User: The target is the chemotaxis protein CheW from Eubacteriales, and the binder is a nanobody. The site mixes hydrophobic side chains with charged groups and exposed backbone, so a binder has to cover the greasy parts without stranding polar atoms away from water. Numbering runs sequentially along each chain rather than by an antibody scheme.

Target sequence: MAEETKNGYLELYCGDGYARVPMEQVGMILSRPEIIAVPGAPEDVAGMVYFHNRLIAVRYPQGAQRKSSYGCAVLICREDGGLYGLLADSLSGGDRLDTVYE

Starting nanobody: QLQLQESGPGLVKPSETLSLTCTVSGGSIRNVLLRWGWIRQPPGKGLEWIGHINFRGFSEYNPSLENRVTISVDTSKNQFSLKLSSVTAADTAVYYCARSHVLRRDSDHRGQGTLVTVSS

Expert: All three CDR loops meet this site. The structures and binding outcomes discussed here are computed predictions, not measurements. Each variant is compared with its parent, the best design up to that point.

User: Binder R56, in CDR2, hydrogen-bonds to the backbone of target M23 and V26 and rests against E24. Choose one predicted label for R56→F: beneficial, detrimental or neutral.

Expert: Strongly detrimental. The variant has no reliable modelled pose, so its contacts are unknown. Phenylalanine's side chain cannot donate hydrogen bonds, which probably leaves that stretch of target backbone without a partner.

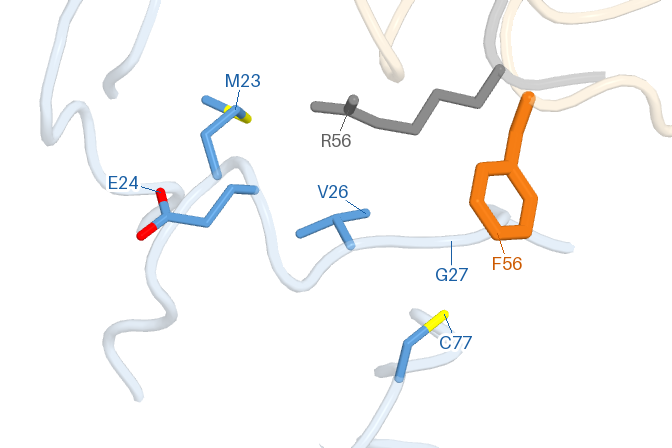
R56→F near target M23, E24 and V26, with the old side chain gray, the new one orange and target residues blue. Here and below, any dashes link polar atoms that lie close in one sampled model; the description keeps to bonds found in a majority of the models.

User: Binder L33, in CDR1, touches target L91. Is the L33→H variant predicted to lose affinity?

Expert: Yes, a large loss is predicted, and the nanobody cannot be placed with confidence. A polar ring may be a poor substitute for leucine beside a hydrophobic target side chain.

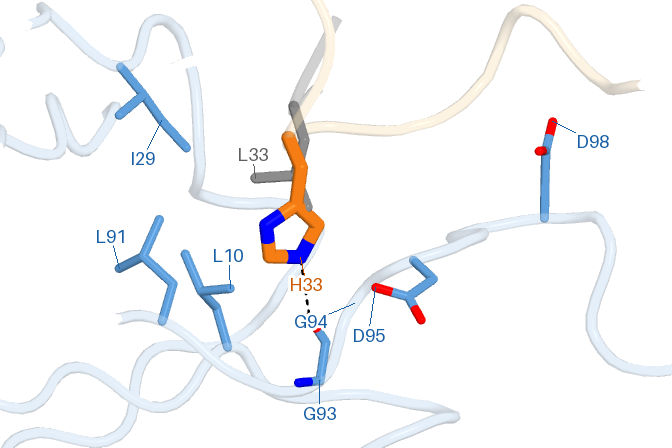
L33→H, with target L10, I29 and L91.

User: Binder L103, in CDR3, lies against target C72, L91, D98, T99 and V100. Can I order L103→W without expecting to lose binding?

Expert: No, predicted binding drops. Tryptophan contacts target S90 and L91 in a shifted pose. Binder R56 gains a hydrogen bond to the backbone of target E24 and binder F58 reaches target L83, but binder L33 leaves target L91. The ring may be too bulky for leucine's place.

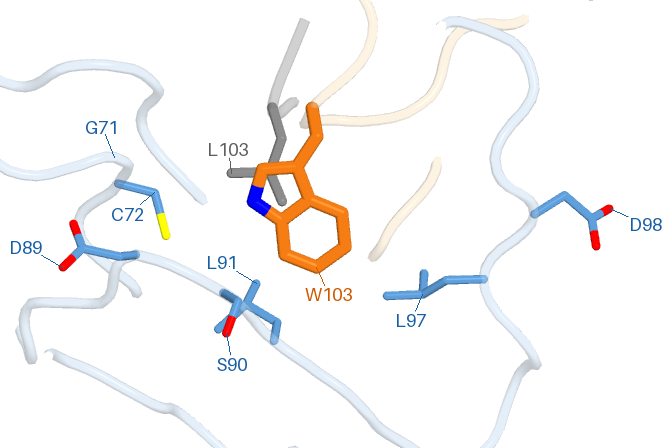
L103→W, with target C72, S90, L91 and D98.

User: Binder R105, in CDR3, sits near another positive charge, target R32. Is R105→T predicted to be beneficial, detrimental or neutral?

Expert: Neutral, so the parent stays. The pose moves, and threonine makes no lasting contact with the target. The repulsion between the arginines may cost little, perhaps because water screens it.

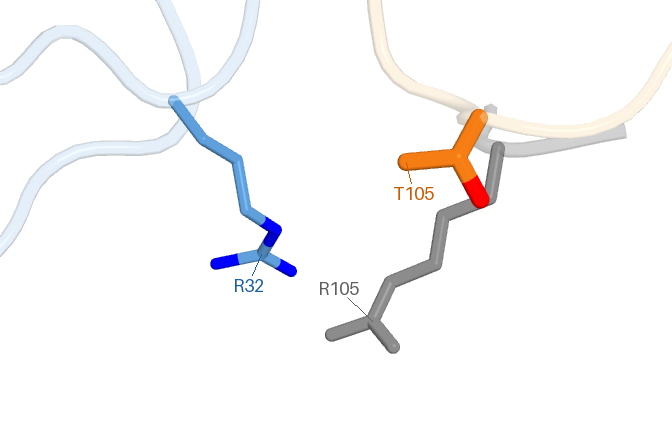
R105→T, with target R32.

User: Back at binder L103, between target C72, L91 and the D98 to V100 stretch, does L103→Q lose predicted affinity?

Expert: No, it is predicted to gain affinity, and this variant becomes the parent. Glutamine hydrogen-bonds to the backbone of target D89 and L91 and lies along S90 and L91. The nanobody shifts, parting binder L33 from target L91. A slender, flexible side chain may fit here more easily than leucine or tryptophan.

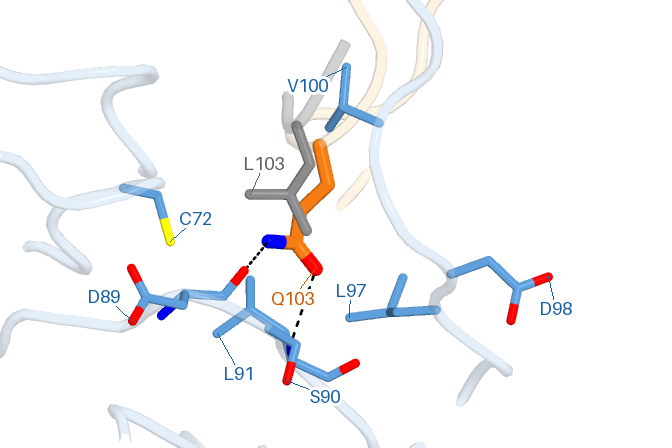
L103→Q, with target D89, S90 and L91.

User: In this parent, binder R35 in CDR1 hydrogen-bonds to target S31 and the backbone of I29. Can I order R35→K and expect to keep binding?

Expert: No, binding is expected to fall. Lysine keeps the bond to target S31 but loses the one to I29, and the pose changes. Since the charge is the same, arginine's broad, forked tip probably matters for bridging those partners.

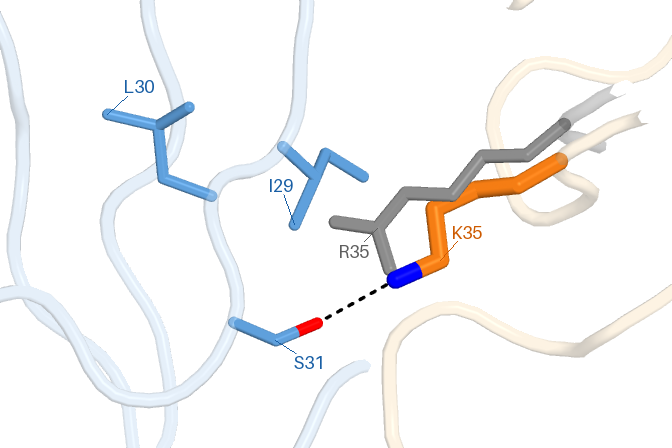
R35→K, with target I29, L30 and S31.

User: Binder Q103 bonds to the backbone of target D89 and L91 and touches S90. Which label does the prediction give Q103→M?

Expert: Neutral, and glutamine stays. Methionine settles against target G71, C72 and L91 without those hydrogen bonds. That suggests the bonds are replaceable, and that the slim shape these side chains share may count for more than polarity.

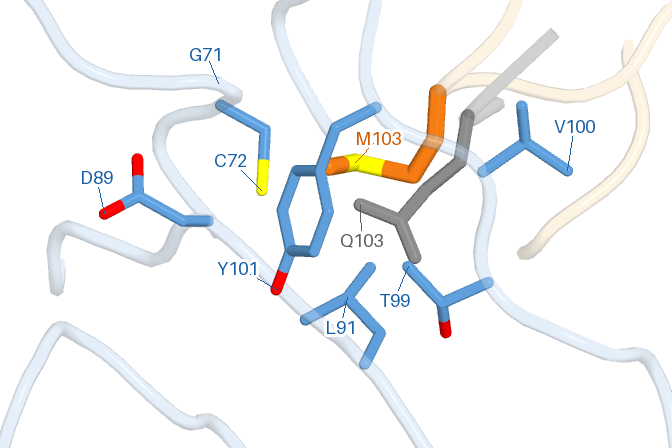
Q103→M, with target G71, C72 and L91.

User: Starting from the same glutamine and its bonds to target D89 and L91, is Q103→D predicted to lose affinity?

Expert: Yes, predicted affinity is lower. Aspartate touches target L97, and its backbone hydrogen-bonds to target Y101. Its negative charge may be unwelcome near target D98, or costly to take out of water among hydrophobic neighbours.

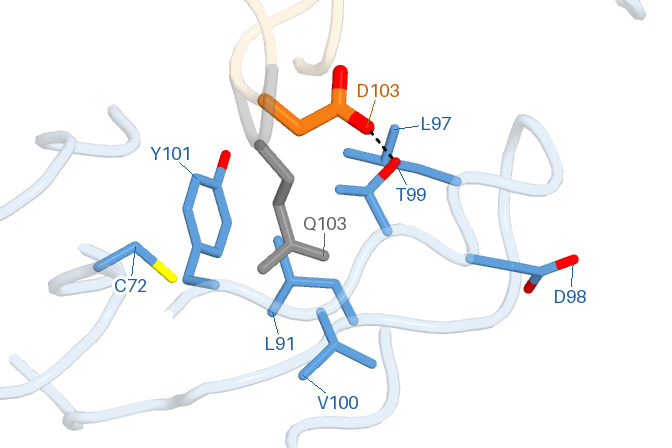
Q103→D, with target L97, D98 and Y101.

User: Binder R56 now rests on target G27 while still bonding to the backbone of M23 and V26. Can I order R56→Y without expecting weaker binding?

Expert: No, predicted binding drops sharply, and no dependable pose emerges. Tyrosine can donate a hydrogen bond, but a hydroxyl on a rigid, neutral ring seems unable to replace a flexible, charged donor.

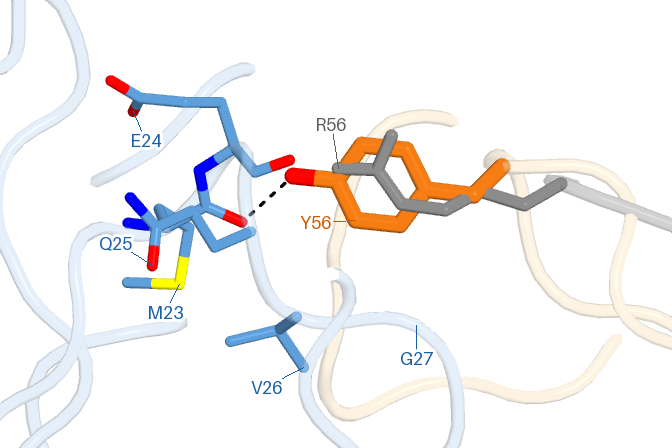
R56→Y, with target M23, V26 and G27.

User: Binder R104, in CDR3, only grazes target D98 and V100. Choose a predicted label for R104→K.

Expert: Neutral, so the mutation is not kept. The pose shifts, and lysine finds no consistent partner. This side chain appears to contribute little, although both residues are positive, so the role of charge is untested.

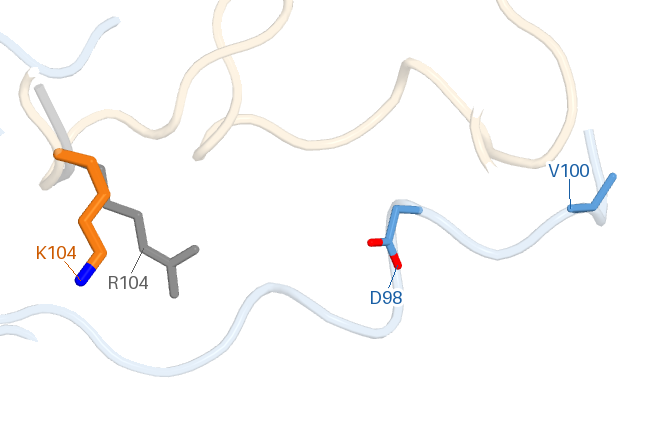
R104→K, with target D98 and V100.

User: Does R56→H, which replaces the arginine bonded to the backbone of target M23 and V26, lose affinity in the prediction?

Expert: Yes, the predicted loss is large, and the binding geometry is uncertain. Histidine is shorter than arginine and mostly uncharged at neutral pH, so it may lack both the reach and the charge to engage those backbone carbonyls.

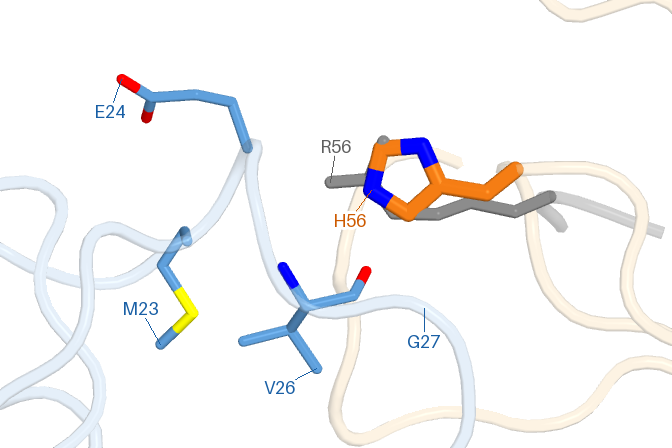
R56→H, with target M23, E24 and V26.

User: Binder N54, in CDR2, hydrogen-bonds to the backbone of target G27. Can I order N54→D and expect binding to hold?

Expert: No, modelled binding falls steeply. Aspartate has no stable contact, and the nanobody repositions. Binder V32 leaves target V26 for G94, where their backbones hydrogen-bond, while binder L33 regains target L91 and binder F58 loses target F51. The mutation barely alters shape, so the likely cause is swapping an amide donor for a negative charge facing a carbonyl oxygen.

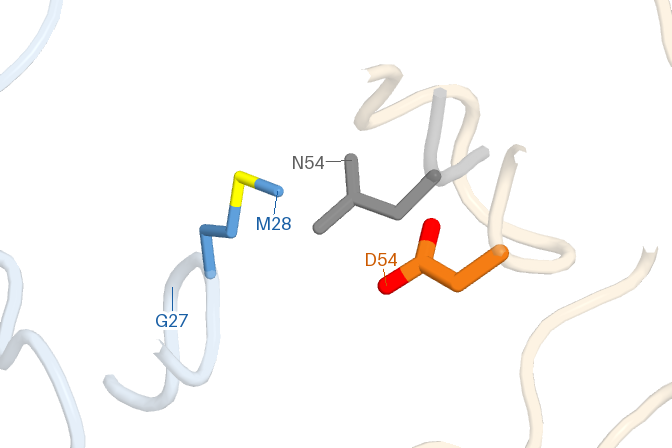
N54→D, with target G27 and M28.

User: Binder F58, in CDR2, covers target G27, M28 and F51. Is the prediction for F58→Q beneficial, detrimental or neutral?

Expert: Detrimental by a wide margin, with no trustworthy pose to inspect. Glycine, methionine and phenylalanine offer a largely nonpolar surface suited to a flat ring, and glutamine probably covers it poorly.

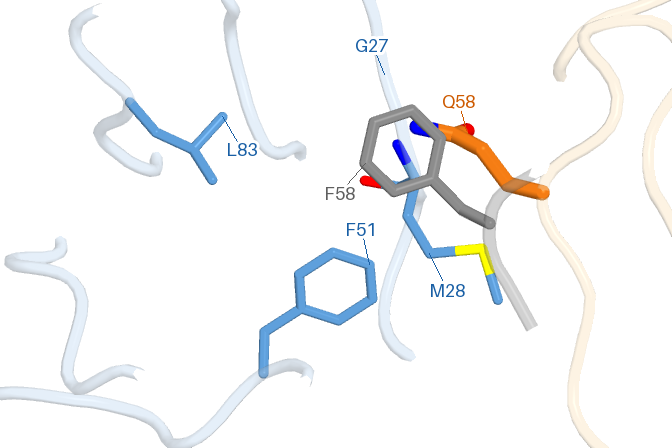
F58→Q, with target G27, M28 and F51.

User: With binder R56 against target G27 and bonded to the backbone of M23 and V26, is R56→K predicted to lose affinity?

Expert: No, predicted affinity rises, and the new parent carries both K56 and Q103. In an adjusted pose, lysine hydrogen-bonds to the backbone of target E24 and V26. Target M23 to Q25 form a short helical turn, and carbonyls at the end of a helix often welcome a positive charge. Unlike the rings, lysine keeps that charge on a flexible chain, and its compact tip may fit better than arginine's.

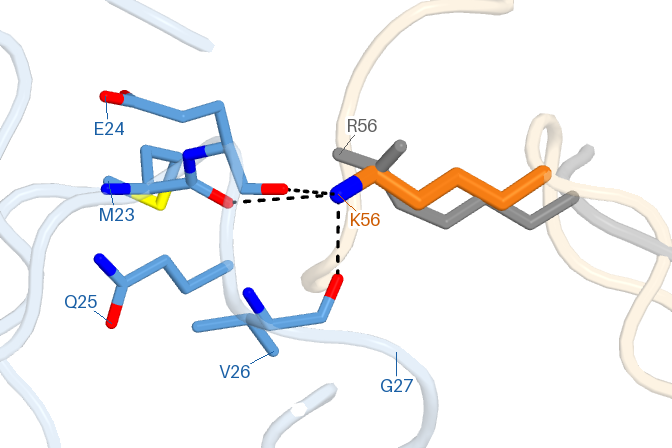
R56→K, with target M23, E24 and V26.

User: Binder V32, in CDR1, touches target M23 and V26. Can I order V32→I without worrying about a predicted loss?

Expert: Yes, binding is expected to hold steady, though the parent keeps valine. Isoleucine contacts target V26 and I29, apparently trading one hydrophobic neighbour for another of similar value.

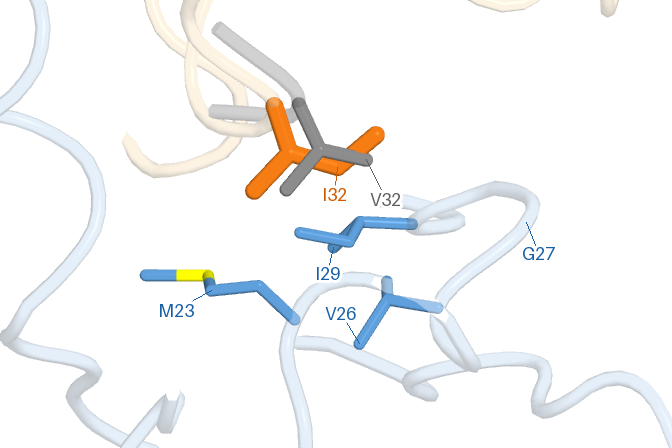
V32→I, with target M23, V26 and I29.

User: Binder V102, in CDR3, sits on target I29, and its backbone hydrogen-bonds to target S31. Which predicted label fits V102→Y?

Expert: Detrimental. Tyrosine keeps those contacts and adds target C72 and L91, while binder L33 and N54 pick up target G94 and M28, respectively. However, binder R35 loses its bond to target S31, and binder Q103 no longer lies against target S90 and L91. The ring seems to win its contacts by crowding its neighbours.

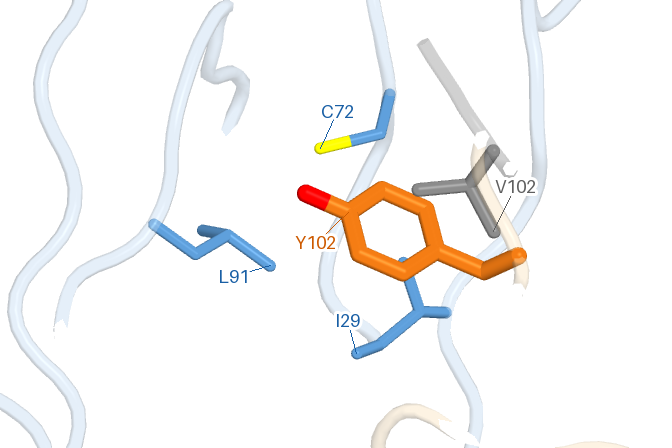
V102→Y, with target I29, C72 and L91.

User: In the current parent, binder Q103 rests against target S90 and L91. Is the Q103→A variant expected to lose affinity?

Expert: No, it shows a large predicted gain and becomes the parent. The pose shifts, alanine tucks against target D98 and V100, and its backbone hydrogen-bonds to that of target Y101. Binder H101 gains contact with target D98, and binder R105 with target Y101. A small, neutral side chain probably lets CDR3 draw close to the target's C-terminal stretch. Aspartate also bonds to target Y101 through its backbone, so reaching that residue seems insufficient alone.

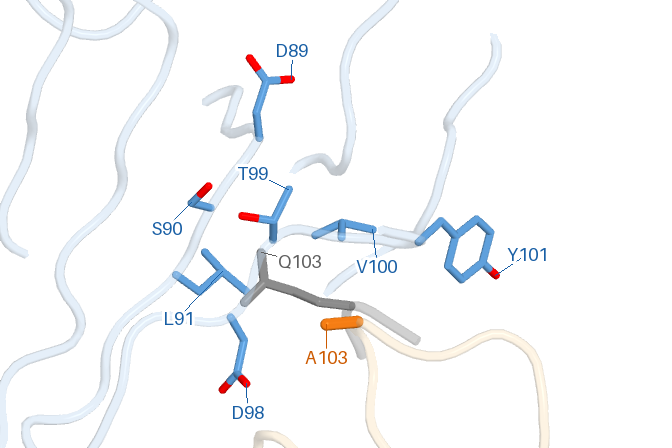
Q103→A, with target L91, D98, V100 and Y101.

User: Which design is best overall?

Expert: The one carrying R56→K and L103→A, the latter reached by way of glutamine. It is predicted to bind far better than the starting nanobody, and its interface is modelled with confidence.

Final sequence: QLQLQESGPGLVKPSETLSLTCTVSGGSIRNVLLRWGWIRQPPGKGLEWIGHINFKGFSEYNPSLENRVTISVDTSKNQFSLKLSSVTAADTAVYYCARSHVARRDSDHRGQGTLVTVSS

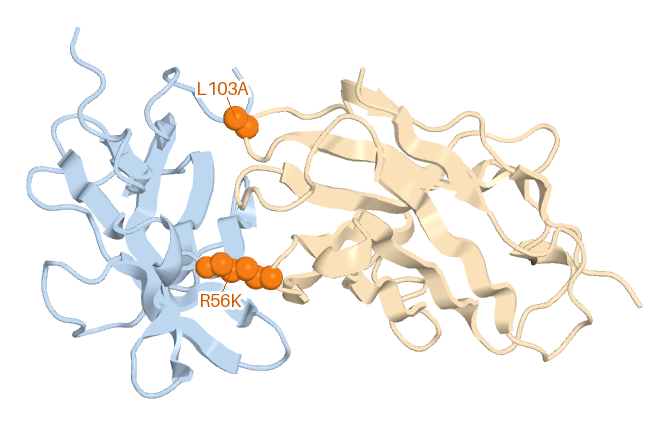
The final complex, with the target pale blue, the binder pale orange and the changed side chains, K56 and A103, as orange spheres.

User: What does this target want from a binder?

Expert: The predictions favor hydrogen bonds to its exposed backbone, flanked by hydrophobic contact. In CDR2, that means a flexible positive side chain at 56, preferably lysine, for target E24 and V26, a neutral amide at 54 for target G27, and phenylalanine at 58 over target M28 and F51. In CDR1, they favor arginine at 35 to bridge target I29 and S31, with valine or isoleucine at 32. In CDR3, they favor a compact valine at 102 on target I29, and alanine at 103 so that the loop can pair with the backbone of target Y101. Binder positions 104 and 105 tolerate the substitutions tried.

The predictions argue against rings at binder position 56, negative charge at 54 or 103, large aromatics at 102 or 103, histidine at 33, lysine at 35 and glutamine at 58. In CDR3 especially, they favor small side chains that leave room for the backbones to meet.